# Nanobody design against a DUF3305 domain-containing protein

The target was a DUF3305 domain-containing protein from Betaproteobacteria.

Target sequence: MSNSSTHPSFAVSIVMERVAIESRWQSHKWQPAGILPDDGSRQTSHVMSSTAELTEVLFPGFALQIYADEAEGYFLNVSSPHPQVFVMWRLMDALPEDAAGYALPHSVTLSYNEAARWMDAQEKVDAVAMPPQILEALAEWVKLNYKPPEKKQRIRPKSFESKEGRYKSGMSS

Starting nanobody, numbered sequentially along the chain: QVQLQESGGGLVQPGGSLRLSCAASGSTSGINLMGWYRQPPGKQREWVATILNGGDTLYADSVKGRFAISRDNAKNTVYLQMNDLKPEDTAVYYCNALDRYGDSWGQGTQVTVSS

Modelled complex:
């Protein structure tokens, strides 16, 4: 990056998947499948693989930006048992046969707090595993840039926290 | 917050062309994507086209091959080139931008396709 920022940024591609389901009204559903490093070699979305039961579409050109005002959200994420990347996506009003344009990722974040705000706004938000290199960099940034307040962690009121929400984790997948 | 200003609407004959512009101002560095929606008379607002920050473009089936969305990053401006216009393209066209705080919308520009 020729004009480097004071905050890290990770170039990523988002993989969306279209999965066959047992439903009388819909034969498929969309969900995020994962995050890949983006080296800039692709500029447009494309189908990575396709079978009768599963289609995967890669969407290049995203970035995970670090914002100082999200530091608490990053801390909660890296401190969790399963650090995640949150993908906000929308169904565009496309015909079902237009798989590449049907489900469009709109934003990604490393912040639990930002993801929670998206969910409160009724956006479609799903989590995928955080790649280890991103986790290492984020954890180091949090260590240097965030100090948890005293008496802040007496309770975890967030609805999508941890494995104590196993019924909650069934909701998110 | 992002402020959006559309321009370029007007009256055009079927088969004609128009180019819409949407200039973004304010806190534009955090925009994730921009797009165009339209509201035909008596109908709900519908998606037309989106351009992602990385440059990827997507289109509704009704406009594929006729419309092209593009971006000039130096001007913080997104364009919608509309070719081979049809009467059913008559609508108010709205620019949209998404940043970390949500959607921002322009006031709209009227496009009328009539003989």

All structures were computed, and each effect on binding is a call drawn from the modelled interface, with nothing measured.

Round 1. Put simply, G54Q was predicted to make the binder stick to the target far less tightly than the starting design, the first running best. The binder's G54, in CDR2, had only grazed target Q43 and G61, and with glutamine there the complex could not be modelled reliably. Glycine fits tight spaces and allows backbone turns that other residues resist, so either property may have mattered.

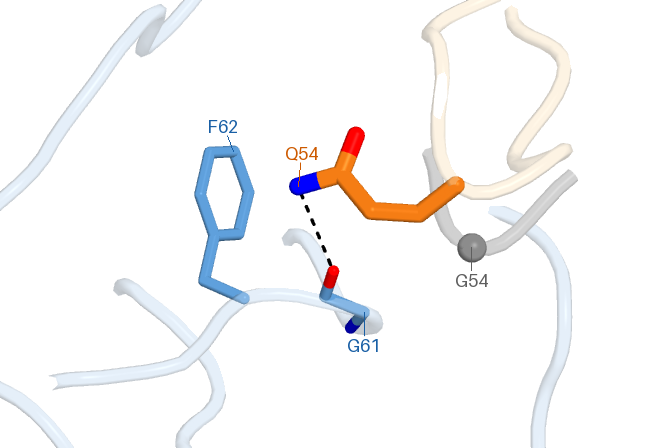
G54Q beside target G61 and F62, with the old side chain in gray, the new one in orange and target residues in blue. In every panel, a dashed line is a polar contact in that particular model; the text counts only contacts that most of the models share.

Round 2. The D103E mutation compromised predicted affinity for the target. In CDR3, the binder's D103 formed a salt bridge with target R90 while lying near the like charge of target E123. Glutamate kept both relationships, and binder L58 gained a contact with target G101, so the contacts did not explain the decline. The longer side chain may have placed the charge less comfortably between its two charged neighbours.

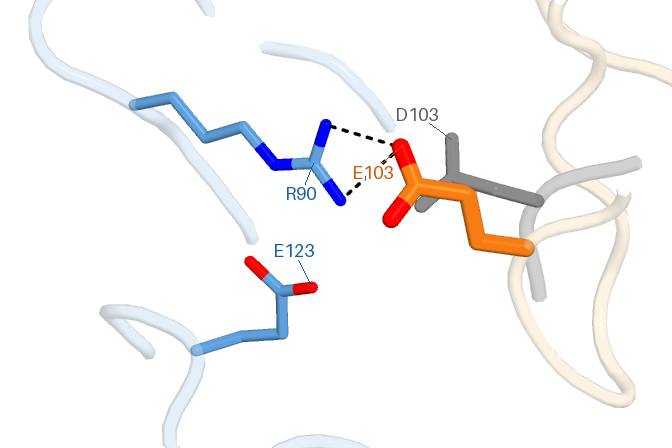
D103E with target R90 and E123.

Round 3. It would seem that L33P left computed affinity for the target lower. Proline at this CDR1 position still rested against target H106, as leucine had. Binder L58 picked up target G101, but binder N32 lost its hydrogen bond to target S107. Proline restricts the backbone and has no amide hydrogen, so it may have disturbed how the neighbouring residue was presented.

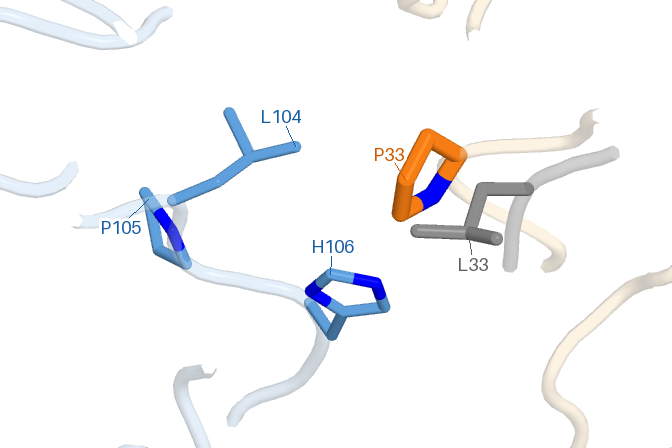
L33P with target L104, P105 and H106.

Round 4. The N32L variant was predicted to be a much weaker binder than the running best. The binder's N32, in CDR1, had hydrogen-bonded to S107 on a target strand, and the variant gave no dependable model of the complex. Leucine is close to asparagine in size but its side chain cannot form hydrogen bonds, which suggests that the polar amide was what suited this spot.

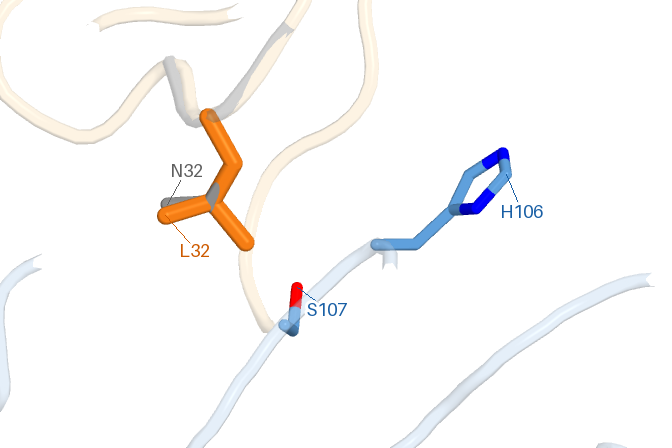
N32L laid onto the earlier design's pose, with target H106 and S107.

Round 5. Put simply, G30Y made the binder stick less tightly in the prediction. The binder's G30, also in CDR1, had only brushed target Y67, whereas the new tyrosine lay against it. Pairing aromatic rings is often favourable, so this contact did not account for the result. The cost may have come from giving up glycine's backbone freedom or from crowding the loop.

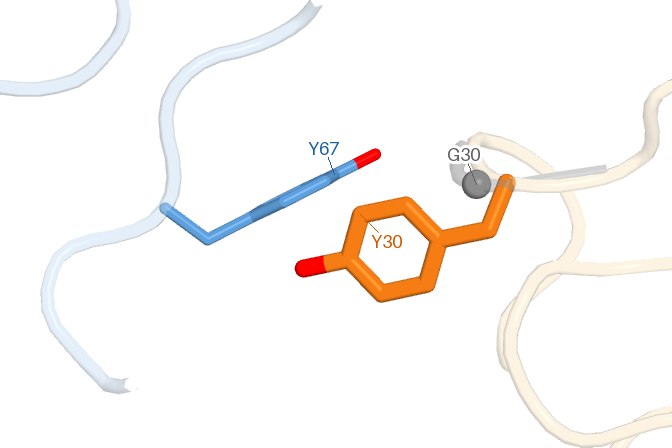
G30Y with target Y67.

Round 6. The D103S mutation severely compromised modelled affinity. Serine removed the charge that the binder had paired with target R90, and no trustworthy binding arrangement emerged. Any relief from repulsion by target E123 was apparently too small to compensate. Together with round 2, this suggested that the position needed a negative charge, preferably at the shorter reach of aspartate.

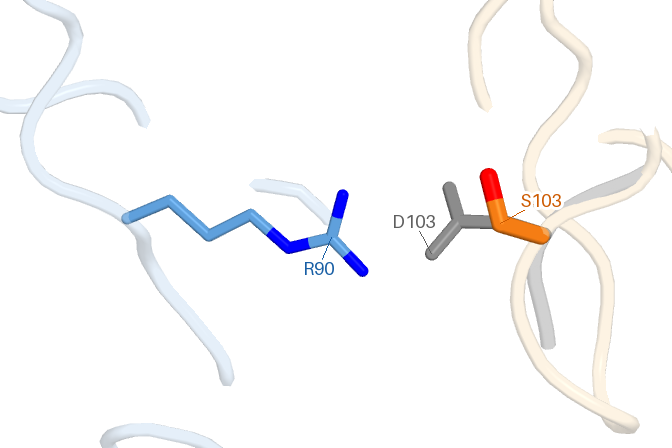
D103S laid onto the earlier design's pose, with target R90.

Round 7. It would seem that D56W left predicted affinity far lower. The binder's D56, in CDR2, had sat against T44 in a target loop and hydrogen-bonded to both the side chain and backbone of target S45. Tryptophan spread across target Q43, T44, S45, F59, P60 and L104 and bonded to the Q43 backbone, but the hydrogen bonds to S45 disappeared. A broad contact surface was seemingly a poor substitute for a small, well-placed carboxylate.

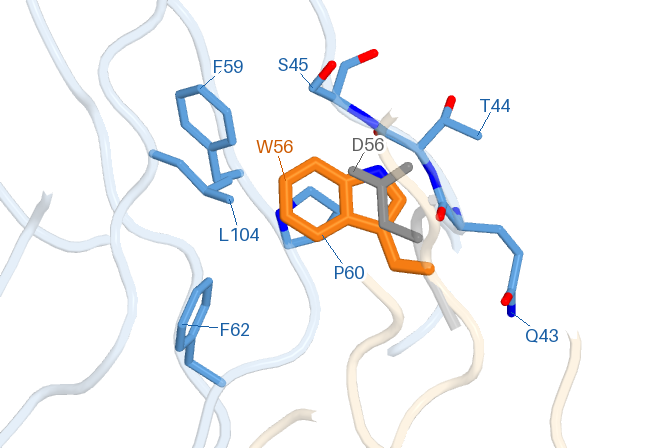
D56W with target Q43, T44, S45, F59, P60, F62 and L104.

Round 8. The L52F variant was predicted to be a stronger binder than the running best, and it took over that role. In CDR2, the binder's leucine had touched target F62 and L104, while phenylalanine lay against target F59 and F62. A larger, flat ring plausibly suited this pair of aromatic strand residues. Binder N32 also gained contact with target F62 and traded its bond to S107 for one to the H106 backbone. Binder W47 reached target D93, and binder R100 no longer sat near the like charge of target R117. These adjustments may have shared in the gain.

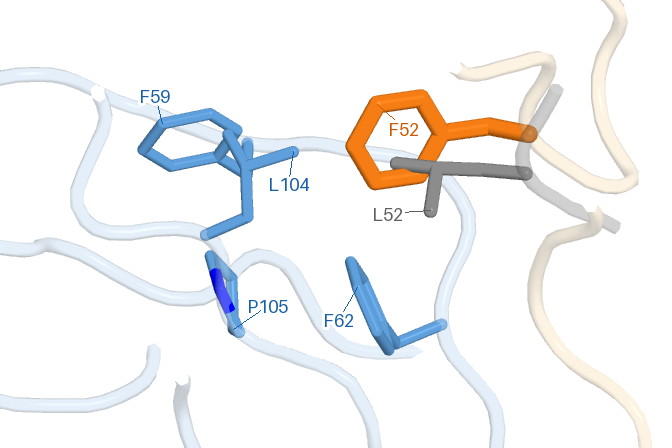
L52F with target F59, F62, L104 and P105.

Round 9. Put simply, D56N was expected to make the L52F binder stick less tightly. Asparagine has nearly the shape of aspartate but no charge, and it touched only target Q43, giving up T44 and the hydrogen bonds to S45. The binder shifted on the target. Its N32 left target F62 and the H106 backbone for S107, its W47 lost target D93, and its R100 moved back near target R117. The carboxylate, a stronger hydrogen-bond acceptor than an amide, had probably helped hold the whole binder in position.

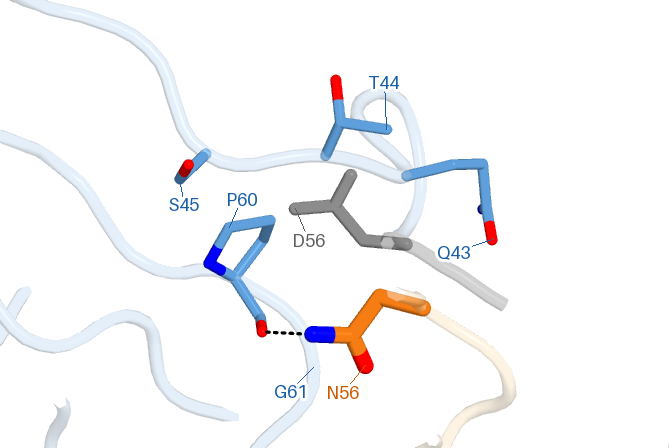
D56N with target Q43, T44, S45, P60 and G61.

Round 10. The T28Y mutation sharply compromised predicted affinity. Neither threonine nor tyrosine at this CDR1 position kept up a contact with the target. The backbone of binder G30 gained a hydrogen bond to target Y67, while the binder's framework residues W47 and K64 lost, respectively, a contact and a hydrogen bond with target Y102. The bulky ring may have acted indirectly by changing how the binder sat, though the contacts gave no clear cause for so large a drop.

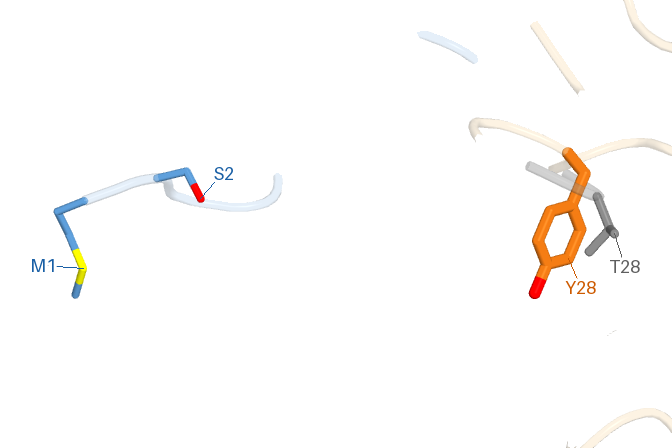
T28Y with target M1 and S2.

Round 11. It would seem that T50G left modelled affinity much lower. The binder's T50, in CDR2, had nestled against target L104, and glycine had no side chain to do so. The binder also lost the contacts of its W47 with target D93 and its L98 with target H106, along with the bond from its K64 to target Y102. Removing the branched threonine probably left a gap and loosened the surrounding interface.

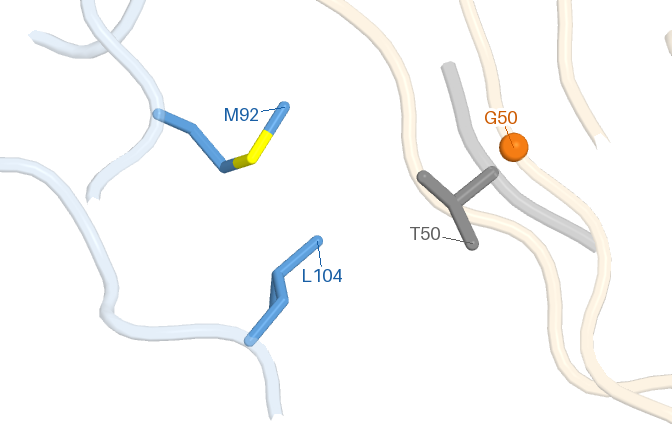
T50G with target M92 and L104.

Round 12. The N32L variant, this time built on the L52F design, was predicted to bind far more weakly than the running best. Here the binder's N32 had leaned on target F62 and hydrogen-bonded to the H106 backbone. As in round 4, leucine left the placement of the binder unresolved. Although it might have suited the nearby aromatic ring, the position appeared to need a hydrogen-bonding side chain with either polar partner.

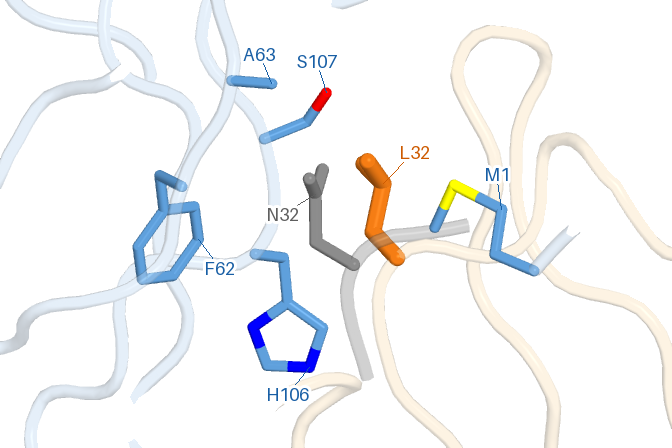
N32L laid onto the earlier design's pose, with target M1, F62, A63, H106 and S107.

Round 13. Put simply, N96E made the binder stick far less tightly in the model. The binder's N96, at the base of CDR3, had no persistent target contact, and glutamate formed a new salt bridge with target R90. Binder D61 and R100 gained contacts with target L95 and E114, respectively. However, binder N32 again left target F62 and the H106 backbone for S107, and binder W47 lost target Y102. Since binder D103 already paired with R90, a second acid may have added little while pulling the interface out of alignment.

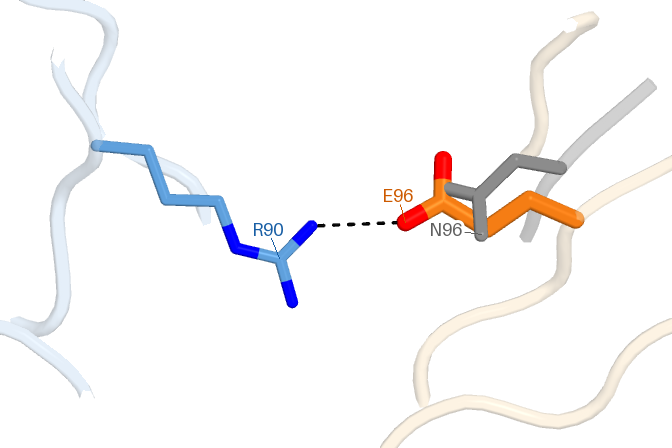
N96E with target R90.

Round 14. The G30R mutation heavily compromised computed affinity. Where the binder's glycine had lightly touched target Y67, arginine yielded no credible model of the complex, so its contacts could not be read. With both tyrosine and arginine faring worse, this part of CDR1 seemed to prefer glycine's small size or flexibility.

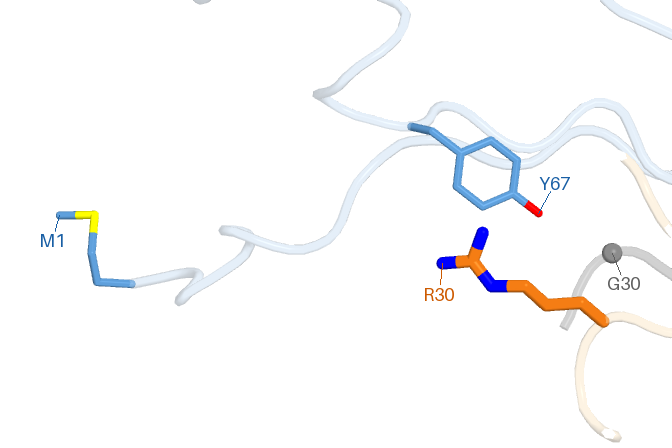
G30R with target M1 and Y67.

Round 15. It would seem that N53I left predicted affinity greatly reduced. Neither residue at this CDR2 position engaged the target consistently. Binder N32 lost its contact with target F62, and binder R100 came near the like charge of target R117, modest changes for so large an effect. Asparagine often stabilises turns, so a branched, nonpolar replacement may have distorted the loop beside binder F52.

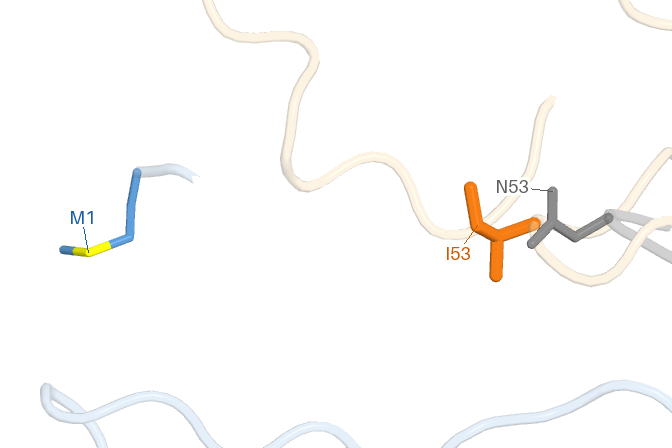
N53I with target M1.

Round 16. The R100Y variant was predicted to be a far weaker binder than the running best. In CDR3, the binder's R100 had lain along target Y67 and formed salt bridges with D69 and E70 in a target loop. With tyrosine, the binder could not be placed with any certainty. A ring might still have met Y67, but it offered no positive charge to the two acids, which was the likely problem.

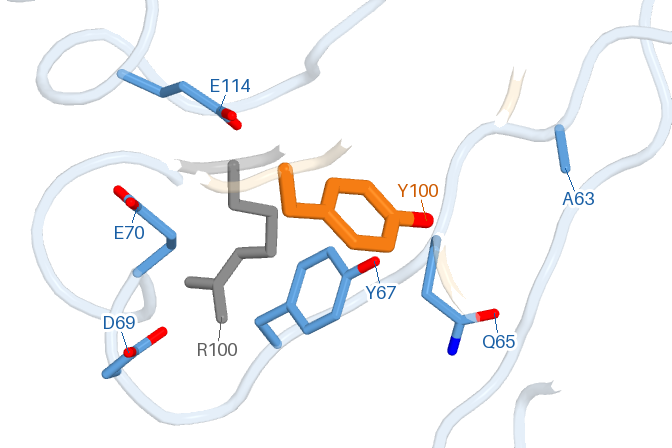
R100Y laid onto the earlier design's pose, with target A63, Q65, Y67, D69, E70 and E114.

Round 17. Put simply, L58R was predicted to make the binder stick more tightly, and it joined L52F in the running best. The binder's L58, in CDR2, had rested on target L104. Arginine kept that contact, reached target G101 and added a hydrogen bond to target S45, while binder D56 also settled against S45. Arginine probably suited this boundary between nonpolar and polar surface because its hydrocarbon stem could stand in for leucine while its tip bonded to the loop.

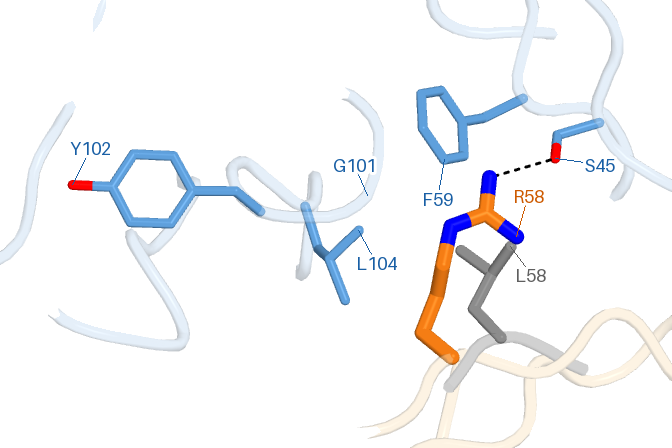
L58R with target S45, F59, G101, Y102 and L104.

Round 18. The D56S mutation compromised the expected affinity of the L52F/L58R binder. Serine only skimmed target Q43 and P60, giving up aspartate's hold on T44 and S45, and the binder shifted. Its N32 exchanged target F62 and the H106 backbone for S107, its T50 lost target L104, and its R100 touched target E114 and approached R117. Tryptophan, asparagine and serine had all lost the S45 hydrogen bonds, pointing to a need for aspartate's charge and shape.

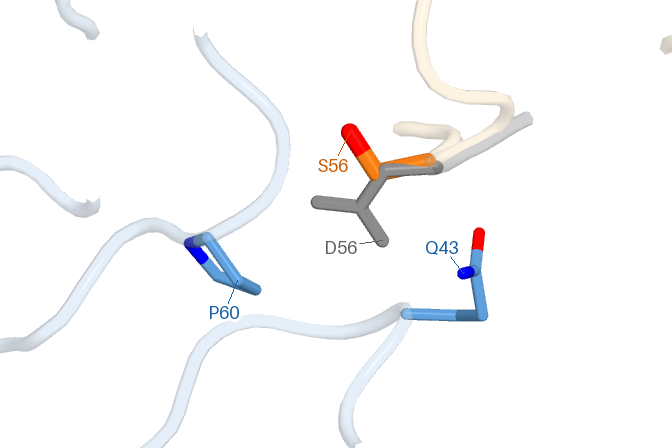
D56S with target Q43 and P60, with the old binder laid onto the new pose.

The best design overall was L52F/L58R. It was predicted to bind far better than the starting nanobody, and its interface was modelled with confidence.

Final sequence: QVQLQESGGGLVQPGGSLRLSCAASGSTSGINLMGWYRQPPGKQREWVATIFNGGDTRYADSVKGRFAISRDNAKNTVYLQMNDLKPEDTAVYYCNALDRYGDSWGQGTQVTVSS

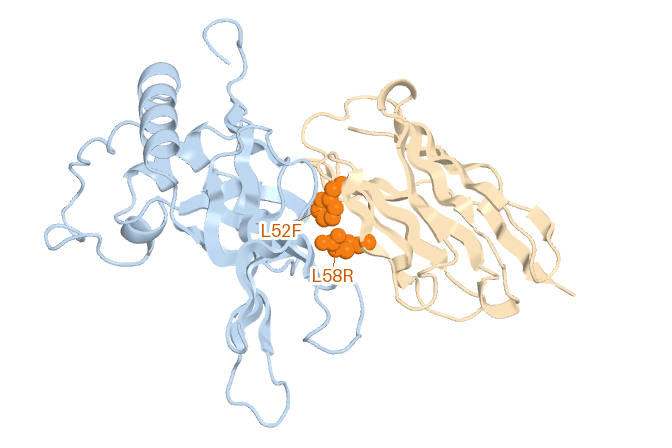
The whole final complex, with the target in pale blue, the binder in pale orange and the side chains changed by L52F/L58R as orange spheres.

Against this target, the predictions favoured a nonpolar centre held in place by specific polar contacts. The centre called for an aromatic ring at binder position 52, against target F59, F62 and L104, and a side chain such as threonine at 50 to meet L104. Binder L33 and L98 covered target H106, with L98 also on M88, and framework W47 met target M92 and D93, though of these three only L33 was varied. Around the centre, the models preferred aspartate at 56 and arginine at 58 for target S45, and asparagine at 32 for the H106 backbone. They also preferred arginine at 100 for target D69 and E70, and aspartate at 103 for R90.

The predictions argued against removing those charges or hydrogen bonds, lengthening the acid at 103 or adding another at 96. They also disfavoured proline at 33, glycine at 50, large side chains in place of binder G30 and G54, and bulky or nonpolar swaps at 28 and 53, even though those two made no lasting target contact. Extra contacts alone did not ensure better predicted binding, and both swaps that helped extended an existing nonpolar contact while keeping the bonds to target S45 and the salt bridges.